Substitutions at the interface of a nanobody with lymphocyte antigen 75

The starting design was a 121-residue nanobody, modelled against the C-type lectin domain of human lymphocyte antigen 75 with its CDR loops and part of its framework lying across a helix and the neighbouring loops and strand. All structures and effects described here came from computation, and none was measured experimentally.

Target sequence: NNGFCYLLVNESNSWDKAHAKCKAFSSDLISIHSLADVEVVVTKLHNEDIKEEVWIGLKNINIPTLFQWSDGTEVTLTYWDENEPNVPYNKTPNCVSYLGELGQWKVQSCEEKLKYVCK

Starting nanobody: EVQLVESGGGLVQPGGSLTLSCAASGSIDNIFRMAWYRQAPGKKRELVAGIFSSGIASYMDSVKGRFTISRDNAKNSVYLQMNSLRAEDTAVYYCTADLTGGGTDYFDRYWGQGTLVTVSS

The predicted pose of the binder on its target:
Amino acid sequence: NNGFCYLLVNESNSWDKAHAKCKAFSSDLISIHSLADVEVVVTKLHNEDIKEEVWIGLKNINIPTLFQWSDGTEVTLTYWDENEPNVPYNKTPNCVSYLGELGQWKVQSCEEKLKYVCK
Amino acid sequence: EVQLVESGGGLVQPGGSLTLSCAASGSIDNIFRMAWYRQAPGKKRELVAGIFSSGIASYMDSVKGRFTISRDNAKNSVYLQMNSLRAEDTAVYYCTADLTGGGTDYFDRYWGQGTLVTVSS
């Protein structure tokens, strides 16, 4: 209880729709800035028995190697899966999923429909 | 400096069992996560199982129900019990430890030298 409430949304949406839904709750897709944040999210997903990928608020925009949080906060920690970020050459934007109880991050097509975490 | 030493690899018949062990030594404060990766010839290295300091464990789909990861935080050690082994489990298995550095906004991942597991009749 550090002044943030994390909401897991069990509805599967593309990244943009998930982002809009979080905004409708007066929040944003989650941003992650520390290993403690990683463990909080892992614990939340574990307790909800969510083993699949979920959206987090990270995506690139015009530069394939430049990822930014949707809430505008600075990217500091990254916890990429092995061989990530694997960005397709001809495609932007690319979005980032959180790999369930593994806690590692993967580049994913923004059109994938995944559950998501708002803050 | 942190060193990881794996043990327990070997030759086993299909359906058999092995237990892999890994101990971390050196200048260790807190290990955030310990994990086992494996790499078969000609394939990319893949995460097999991981376990956080909290005890939350996760597994790749193909090993769920057959492998069990555990850790002893006091000994900075991680174990992988591998049951019902298949030929596809043949690989070099690497232990890892993710340590928090001076701050919480980065980590260092340390790797062992690997231990060979061969599943063959």
């Amino acid at each position: 209880n550090n002044g943030f409430c994390y909401l897991l949304v069990n509805e599967s949406n593309s990244w943009d729709k998930a982002h809009a839904k979080c905004k409708a709750f007066s929040s944003d897709l989650i941003s992650i800035h520390s290993l403690a944040d990683v463990e909080v999210v892992v614990t939340k997903l574990h307790n909800e028995d969510i083993k699949e990928e979920v959206w987090i608020g990270l995506k690139n925009i015009n530069i394939p190697t430049l990822f930014q949080w949707s809430d505008g906060t600075e990217v500091t920690l990254t916890y990429w899966d092995e061989n990530e970020p694997n960005v397709p050459y001809n495609k932007t934007p690319n979005c980032v999923s959180y790999l369930g109880e593994l806690g590692q991050w993967k580049v994913q097509s923004c059109e994938e429909k995944l559950k998501y975490v708002c803050k | 400096e942190v060193q990881l030493v794996e043990s327990g690899g070997g030759l086993v018949q299909p359906g058999g069992s092995l237990t892999l062990s890994c101990a971390a030594s050196g200048s260790i404060d807190n290990i955030f996560r310990m994990a086992w990766y494996r790499q078969a010839p000609g394939k990319k290295r893949e995460l097999v199982a991981g376990i956080f300091s909290s005890g939350i464990a996760s597994y790749m789909d193909s090993v769920k129900g057959r492998f069990t990861i555990s850790r002893d935080n006091a000994k900075n050690s991680v174990y992988l019990q591998m049951n019902s082994l298949r030929a596809e489990d043949t690989a070099v298995y690497y232990c890892t430890a993710d340590l928090t550095g001076g701050g919480t906004d980065y980590f260092d991942r340390y790797w062992g030298q690997g231990t060979l597991v061969t599943v063959s009749s």

Residues are numbered sequentially along each chain, not by an antibody scheme. In CDR1, F32 lay against target L35, V38, E39 and Y79, while R33 hydrogen bonded to target Y79, Q104 and the L102 backbone. CDR2 covered target V42, T43, H46, E101 and L102 with F52, I56 and S58, and its S54 bonded to target E39. In CDR3, D98, T100, T104 and F107 gathered around target L35 and Y79. From the framework, R45 formed a salt bridge with target E82 and L47 met target L102. Each variant was compared with its parent sequence, the best design up to that point.

The CDR3 substitution Y106W left predicted binding about the same. Like tyrosine, tryptophan only grazed target L35 and L77, so the larger ring apparently found little more surface to cover. The parent sequence was kept.

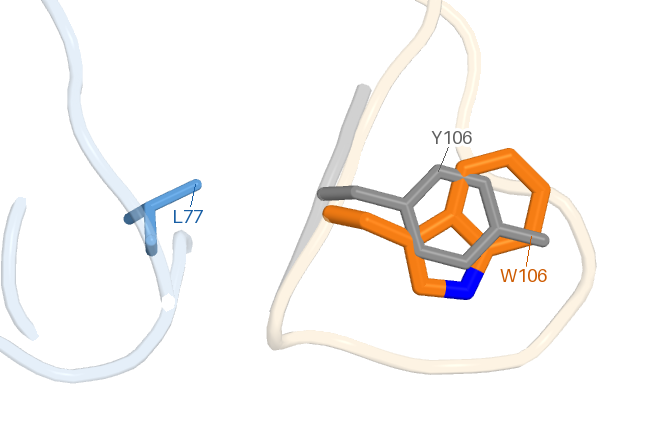
Y106W beside target L77, with the old side chain in gray, the new one in orange and the target in blue. In every panel, a dashed line is a polar contact in that particular model; the text goes by what most predictions agree on, which may be fewer bonds.

The T104G variant was predicted to bind slightly more tightly and became the parent sequence. The hydrogen bond to target L35 ran from backbone to backbone and survived removal of the side chain, while framework Y37 gained contact with target E82. Shedding the branched threonine may have let the loop settle more easily.

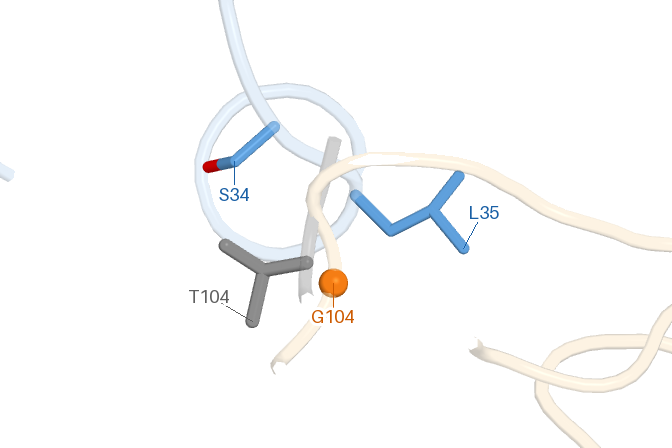
T104G with target S34 and L35.

With F107P, the nanobody was predicted to bind more weakly. Proline preserved contact with target Y79 and also reached L35, but binder R33 lost its hydrogen bonds to target Y79 and the L102 backbone. Because proline restricts the backbone, a shift in CDR3 may have disturbed its neighbours in this parent. Phenylalanine was retained.

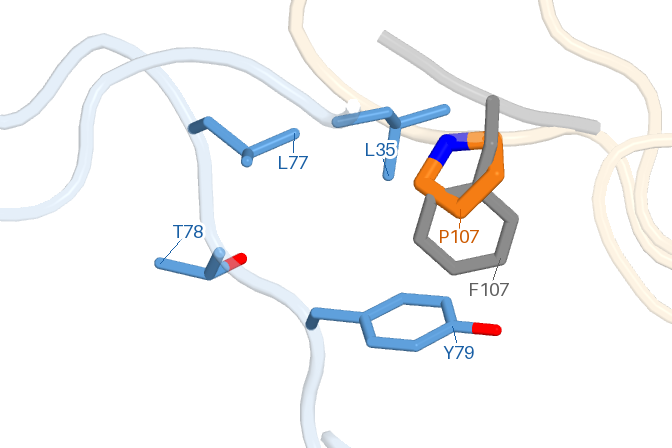
F107P with target L35, L77, T78 and Y79.

R109N, further along CDR3, gave weaker predicted binding and was dropped. Arginine had made only light contact with target Y79, W80, E82 and Q104, but the shorter asparagine kept no consistent contact at all. The hydrogen bond from binder R33 to target Y79 also disappeared.

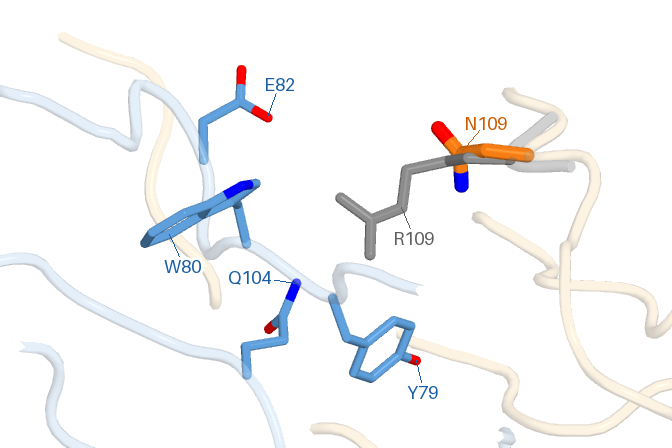
R109N with target Y79, W80, E82 and Q104.

The R109H variant was likewise predicted to bind more weakly. Histidine failed to engage the target, and binder R33 lost its bonds to target Y79 and the L102 backbone. Together, these replacements suggested that the reach of arginine, or its positive charge near target E82, was useful. R109 stayed.

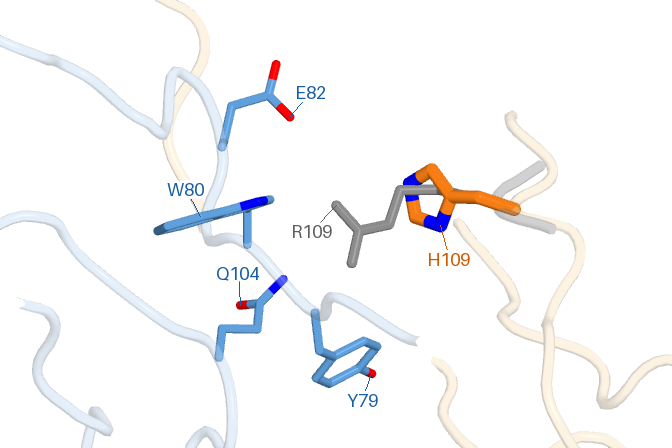
R109H with target Y79, W80, E82 and Q104.

For T100L in CDR3, the prediction was weaker binding. Threonine had rested against target L35, whereas leucine only brushed L35 and L77, and binder F32 and R33 each gave up some contact. The longer side chain probably fitted this space poorly despite being more hydrophobic, and it was not kept.

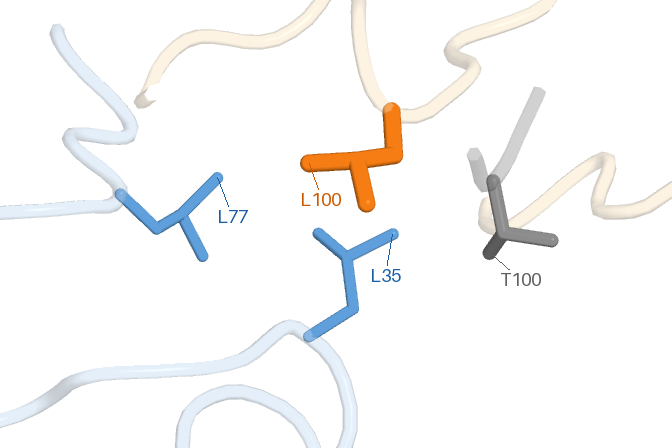
T100L with target L35 and L77.

T100V made no appreciable difference to predicted binding. Valine touched target L35 more lightly than threonine had, but it has nearly the same branched shape. Set beside the leucine result, this suggested that compactness mattered more than the hydroxyl group. The parent sequence kept threonine.

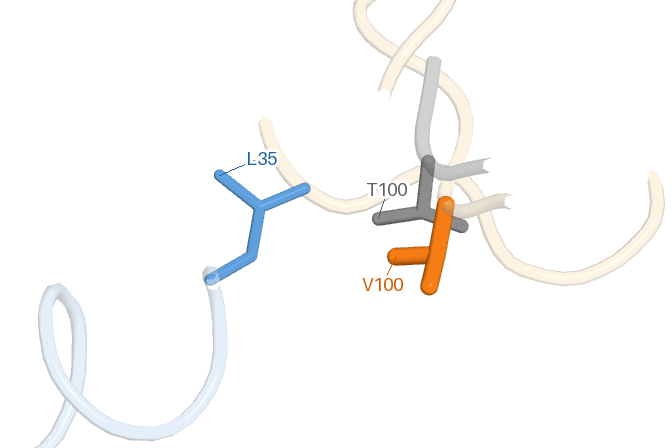
T100V with target L35.

In CDR1, the R33W variant was predicted to bind about as tightly as its parent and was not adopted. Tryptophan lay against target Q104 but made none of the hydrogen bonds that arginine had formed with Y79, Q104 and the L102 backbone of the target. Its broad ring may have offered some compensation, although the contacts did not fully explain the tolerance.

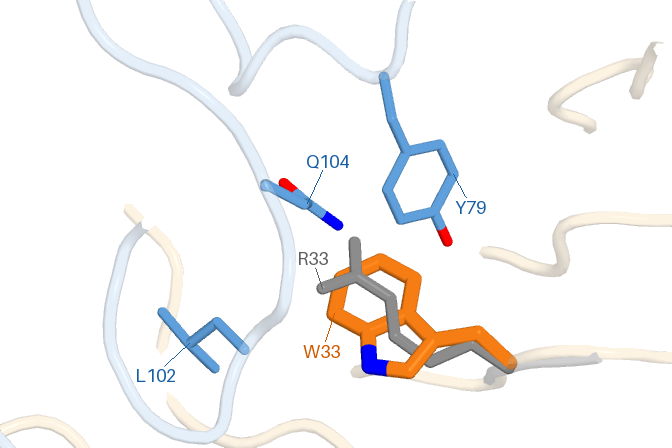
R33W with target Y79, L102 and Q104.

S58R in CDR2 left the predicted affinity essentially unchanged. Serine had contacted target E101 and L102, whereas arginine lay along target G100 and L102 and bonded to the I50 backbone. Binder R33 meanwhile lost its bonds to target Y79 and L102, so gains and losses may have cancelled. The substitution was set aside.

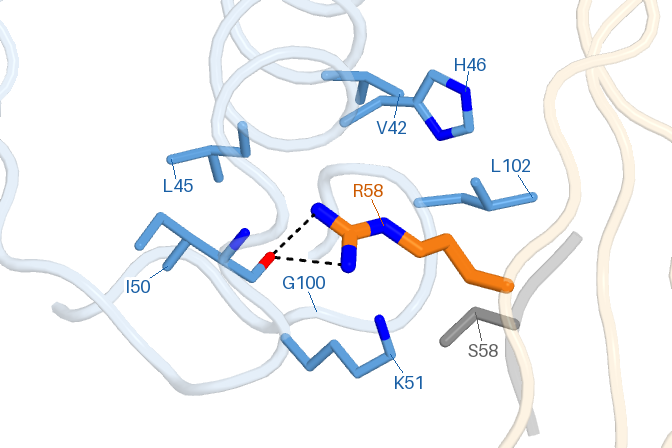
S58R with nearby target residues, including I50, G100 and L102.

The G104S variant was predicted to bind much as the parent did, and glycine remained. In this model the residue came away from the target and lost its backbone bond to L35. New hydrogen bonds from binder S53 and the S54 backbone to target E39 may have made up the difference.

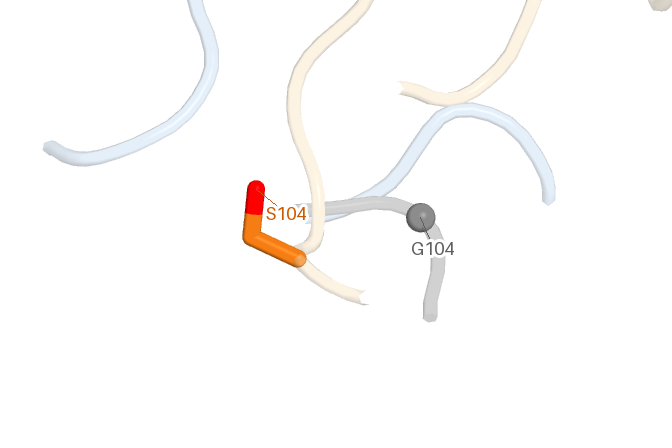
G104S, with the old binder superimposed on the new pose.

With S58G, the nanobody was predicted to bind far more tightly, and this variant became the parent sequence. Glycine only skimmed target E101 and L102, where serine had made fuller contact. Elsewhere, binder L47 gained contact with target Q104 and binder W111 left target E82. These changes did not explain so large an effect. Since arginine had been tolerated, simple crowding seemed a less likely reason than the backbone freedom peculiar to glycine.

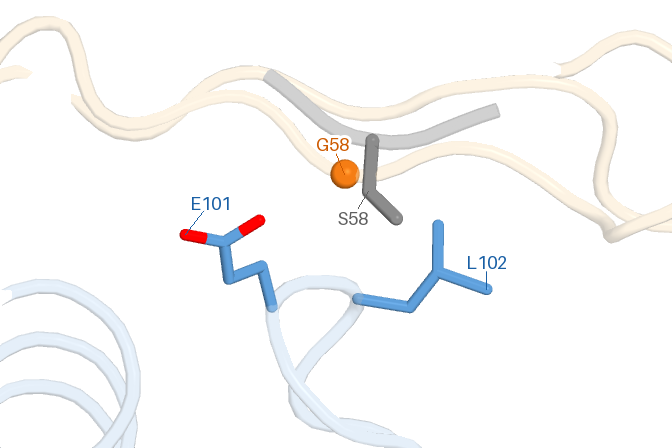
S58G with target E101 and L102.

R33F yielded a variant predicted to bind more weakly, which was discarded. Phenylalanine could not reproduce the hydrogen bonds of arginine and made only glancing contact with target Y79, L102 and Q104. The salt bridge from binder R45 to target E82 was also lost. Tryptophan had sat more closely against Q104, which might account for the difference, although it was tested in an earlier parent.

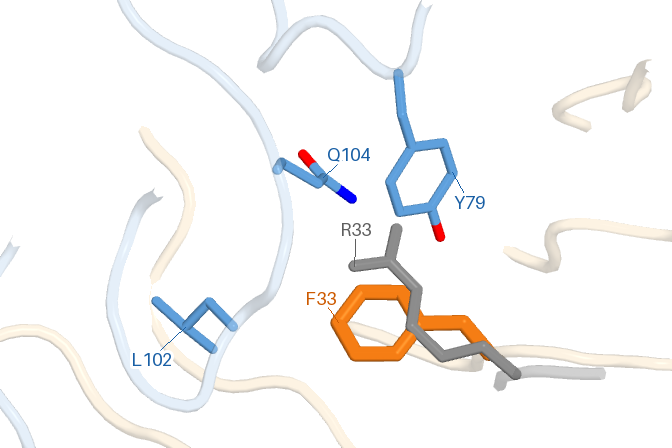
R33F with target Y79, L102 and Q104.

The R33K variant was predicted to bind slightly more tightly and was carried forward. Lysine still bonded to target Q104 and the L102 backbone, and it lay against target Y79 without hydrogen bonding to it. A flexible, positively charged donor thus appeared to suit this site, though the contacts did not show why lysine had the edge.

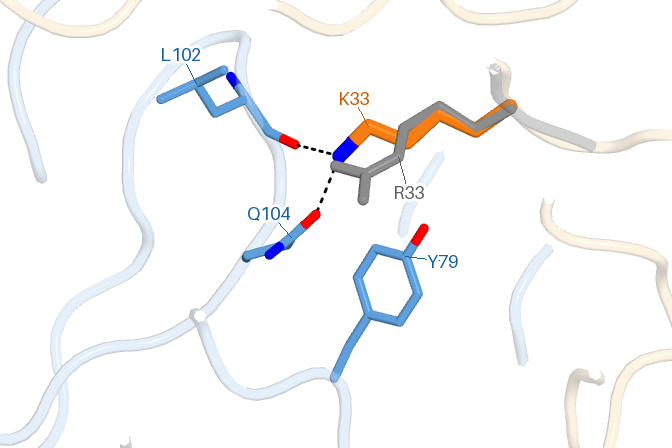
R33K with target Y79, L102 and Q104.

After D98S in CDR3, the nanobody was predicted to bind far more weakly, so aspartate was retained. Serine still hydrogen bonded to target Y79, but binder K33 and F107 both lost contact with that ring, and F107 also left target L35. The aspartate may have organised this cluster, perhaps by balancing the charge of K33, in a way that a short neutral side chain could not.

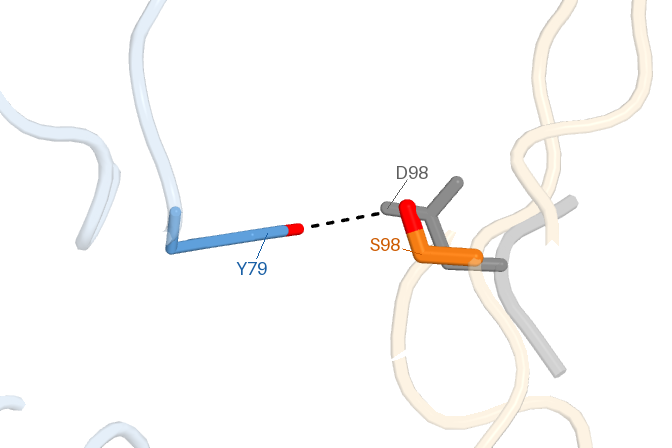
D98S with target Y79.

The binder substitution G103D was neutral for predicted binding and was not taken further. Glycine had made no lasting contact, and aspartate merely grazed target S34. This CDR3 position probably lay at the rim of the interface, where an added charge could remain in water.

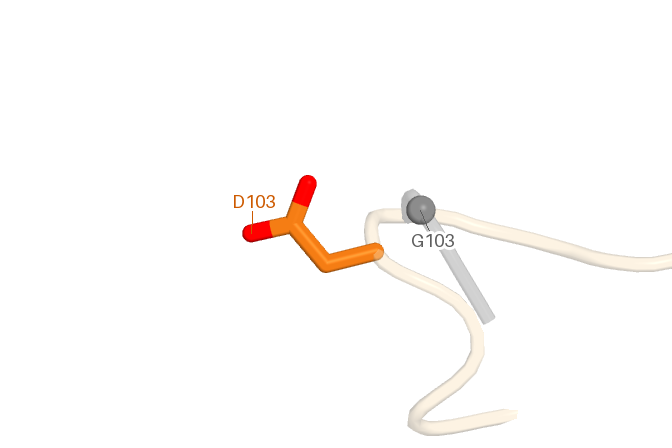
G103D in the nanobody, with no target residue near enough to be drawn.

In CDR2, the I56R variant was predicted to bind far more weakly and was rejected. Arginine kept contact with target V42, T43 and H46 and even hydrogen bonded to H46, but no longer met E101. Binder K33, F52 and T100 also lost their packing against target Y79, L102 and L35, respectively. A long, charged side chain seemed a poor substitute for isoleucine on this partly hydrophobic face of the helix.

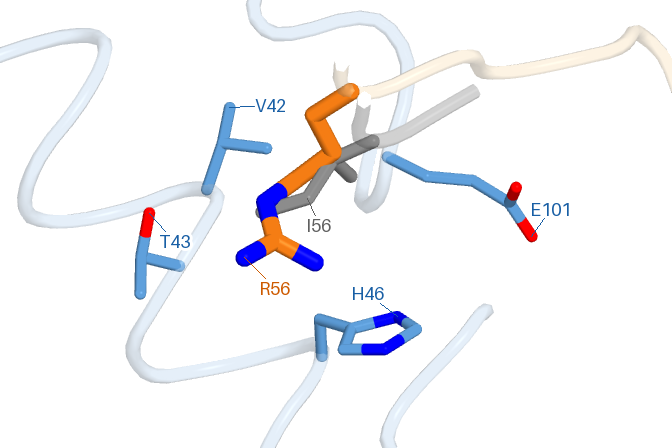
I56R with target V42, T43, H46 and E101.

G104S, repeated in the parent sequence that now carried S58G and R33K, again left predicted binding about level. This time serine preserved the backbone bond to target L35. Either small, unbranched residue therefore seemed acceptable, and glycine was kept.

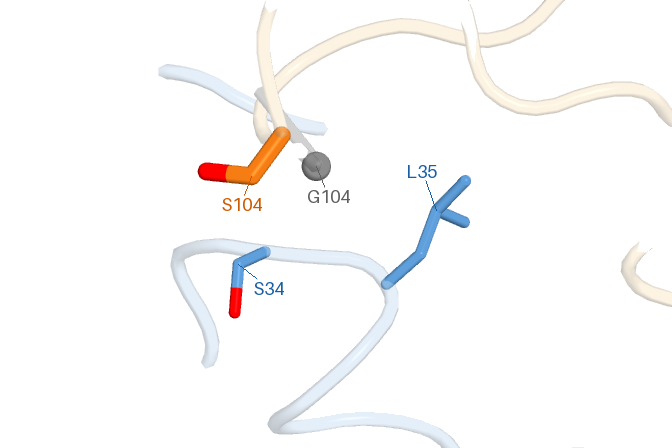
G104S with target S34 and L35.

F107P was also repeated in this parent, where it was predicted to bind about equally well and was not adopted. Proline contacted target L35 and Y79 as phenylalanine did. Binder G104 lost its backbone bond, but binder L47, F52 and M60 gained contacts. K33 kept its hydrogen bonds where R33 had lost some, which may explain why the same substitution had been costly earlier.

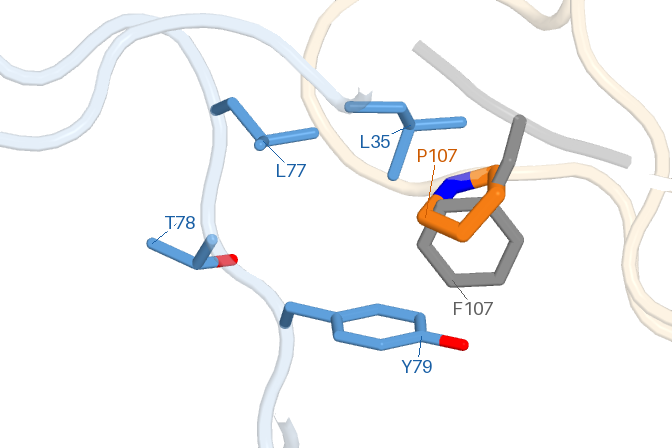
F107P with target L35, L77, T78 and Y79.

The CDR3 variant D105Q was predicted to bind more tightly and replaced the parent sequence. Aspartate had lightly touched target H33 and L77, and glutamine added only a similarly faint contact with S34. Further away, binder M60 met target L102, binder K64 bonded to the target K51 backbone, and binder D98 settled against target Y79. Removing a negative charge may have helped against this acidic site, but the local contacts did not establish a cause.

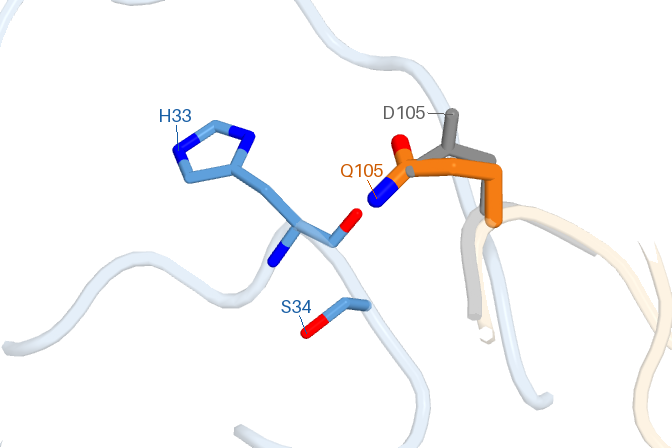
D105Q with target H33 and S34.

The best design overall was R33K/S58G/T104G/D105Q. It was predicted to bind far more tightly than the starting nanobody, and its interface was modelled with confidence.

Final nanobody: EVQLVESGGGLVQPGGSLTLSCAASGSIDNIFKMAWYRQAPGKKRELVAGIFSSGIAGYMDSVKGRFTISRDNAKNSVYLQMNSLRAEDTAVYYCTADLTGGGGQYFDRYWGQGTLVTVSS

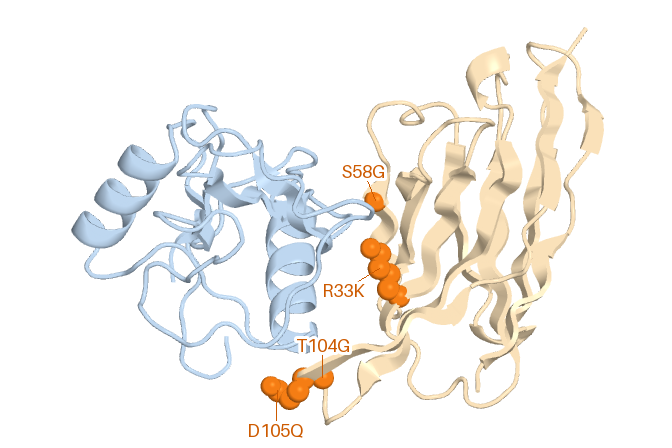
The final complex, with the target in pale blue, the nanobody in pale orange and the side chains that differ from the start as orange spheres.

Taken together, the predictions favoured a binder that covered the target helix from L35 to H46, along with Y79 and L102, using largely hydrophobic side chains. Binder F32, L47, F52, I56, M60, T100 and F107 supplied this surface. Polar contacts surrounded it, from binder S54 to target E39, from framework Y37 to target Q104 and from framework R45 to target E82, although these positions were never varied. Among those that were, the models preferred lysine at binder position 33 to reach target Q104 and the L102 backbone, aspartate at 98 beside target Y79, isoleucine at 56, a compact residue at 100 and arginine at 109. They also favoured glycine at 58, which gave the largest gain, glycine or serine at 104, and glutamine over aspartate at 105.

The predictions argued most strongly against arginine at binder position 56 and serine at 98, and also against phenylalanine at 33, leucine at 100 and asparagine or histidine at 109. Proline at 107 was at best neutral. Keeping or adding a hydrogen bond did not protect predicted binding when the surrounding packing loosened, so the designs favoured against this target were those that kept their hold on its L35, Y79 and L102.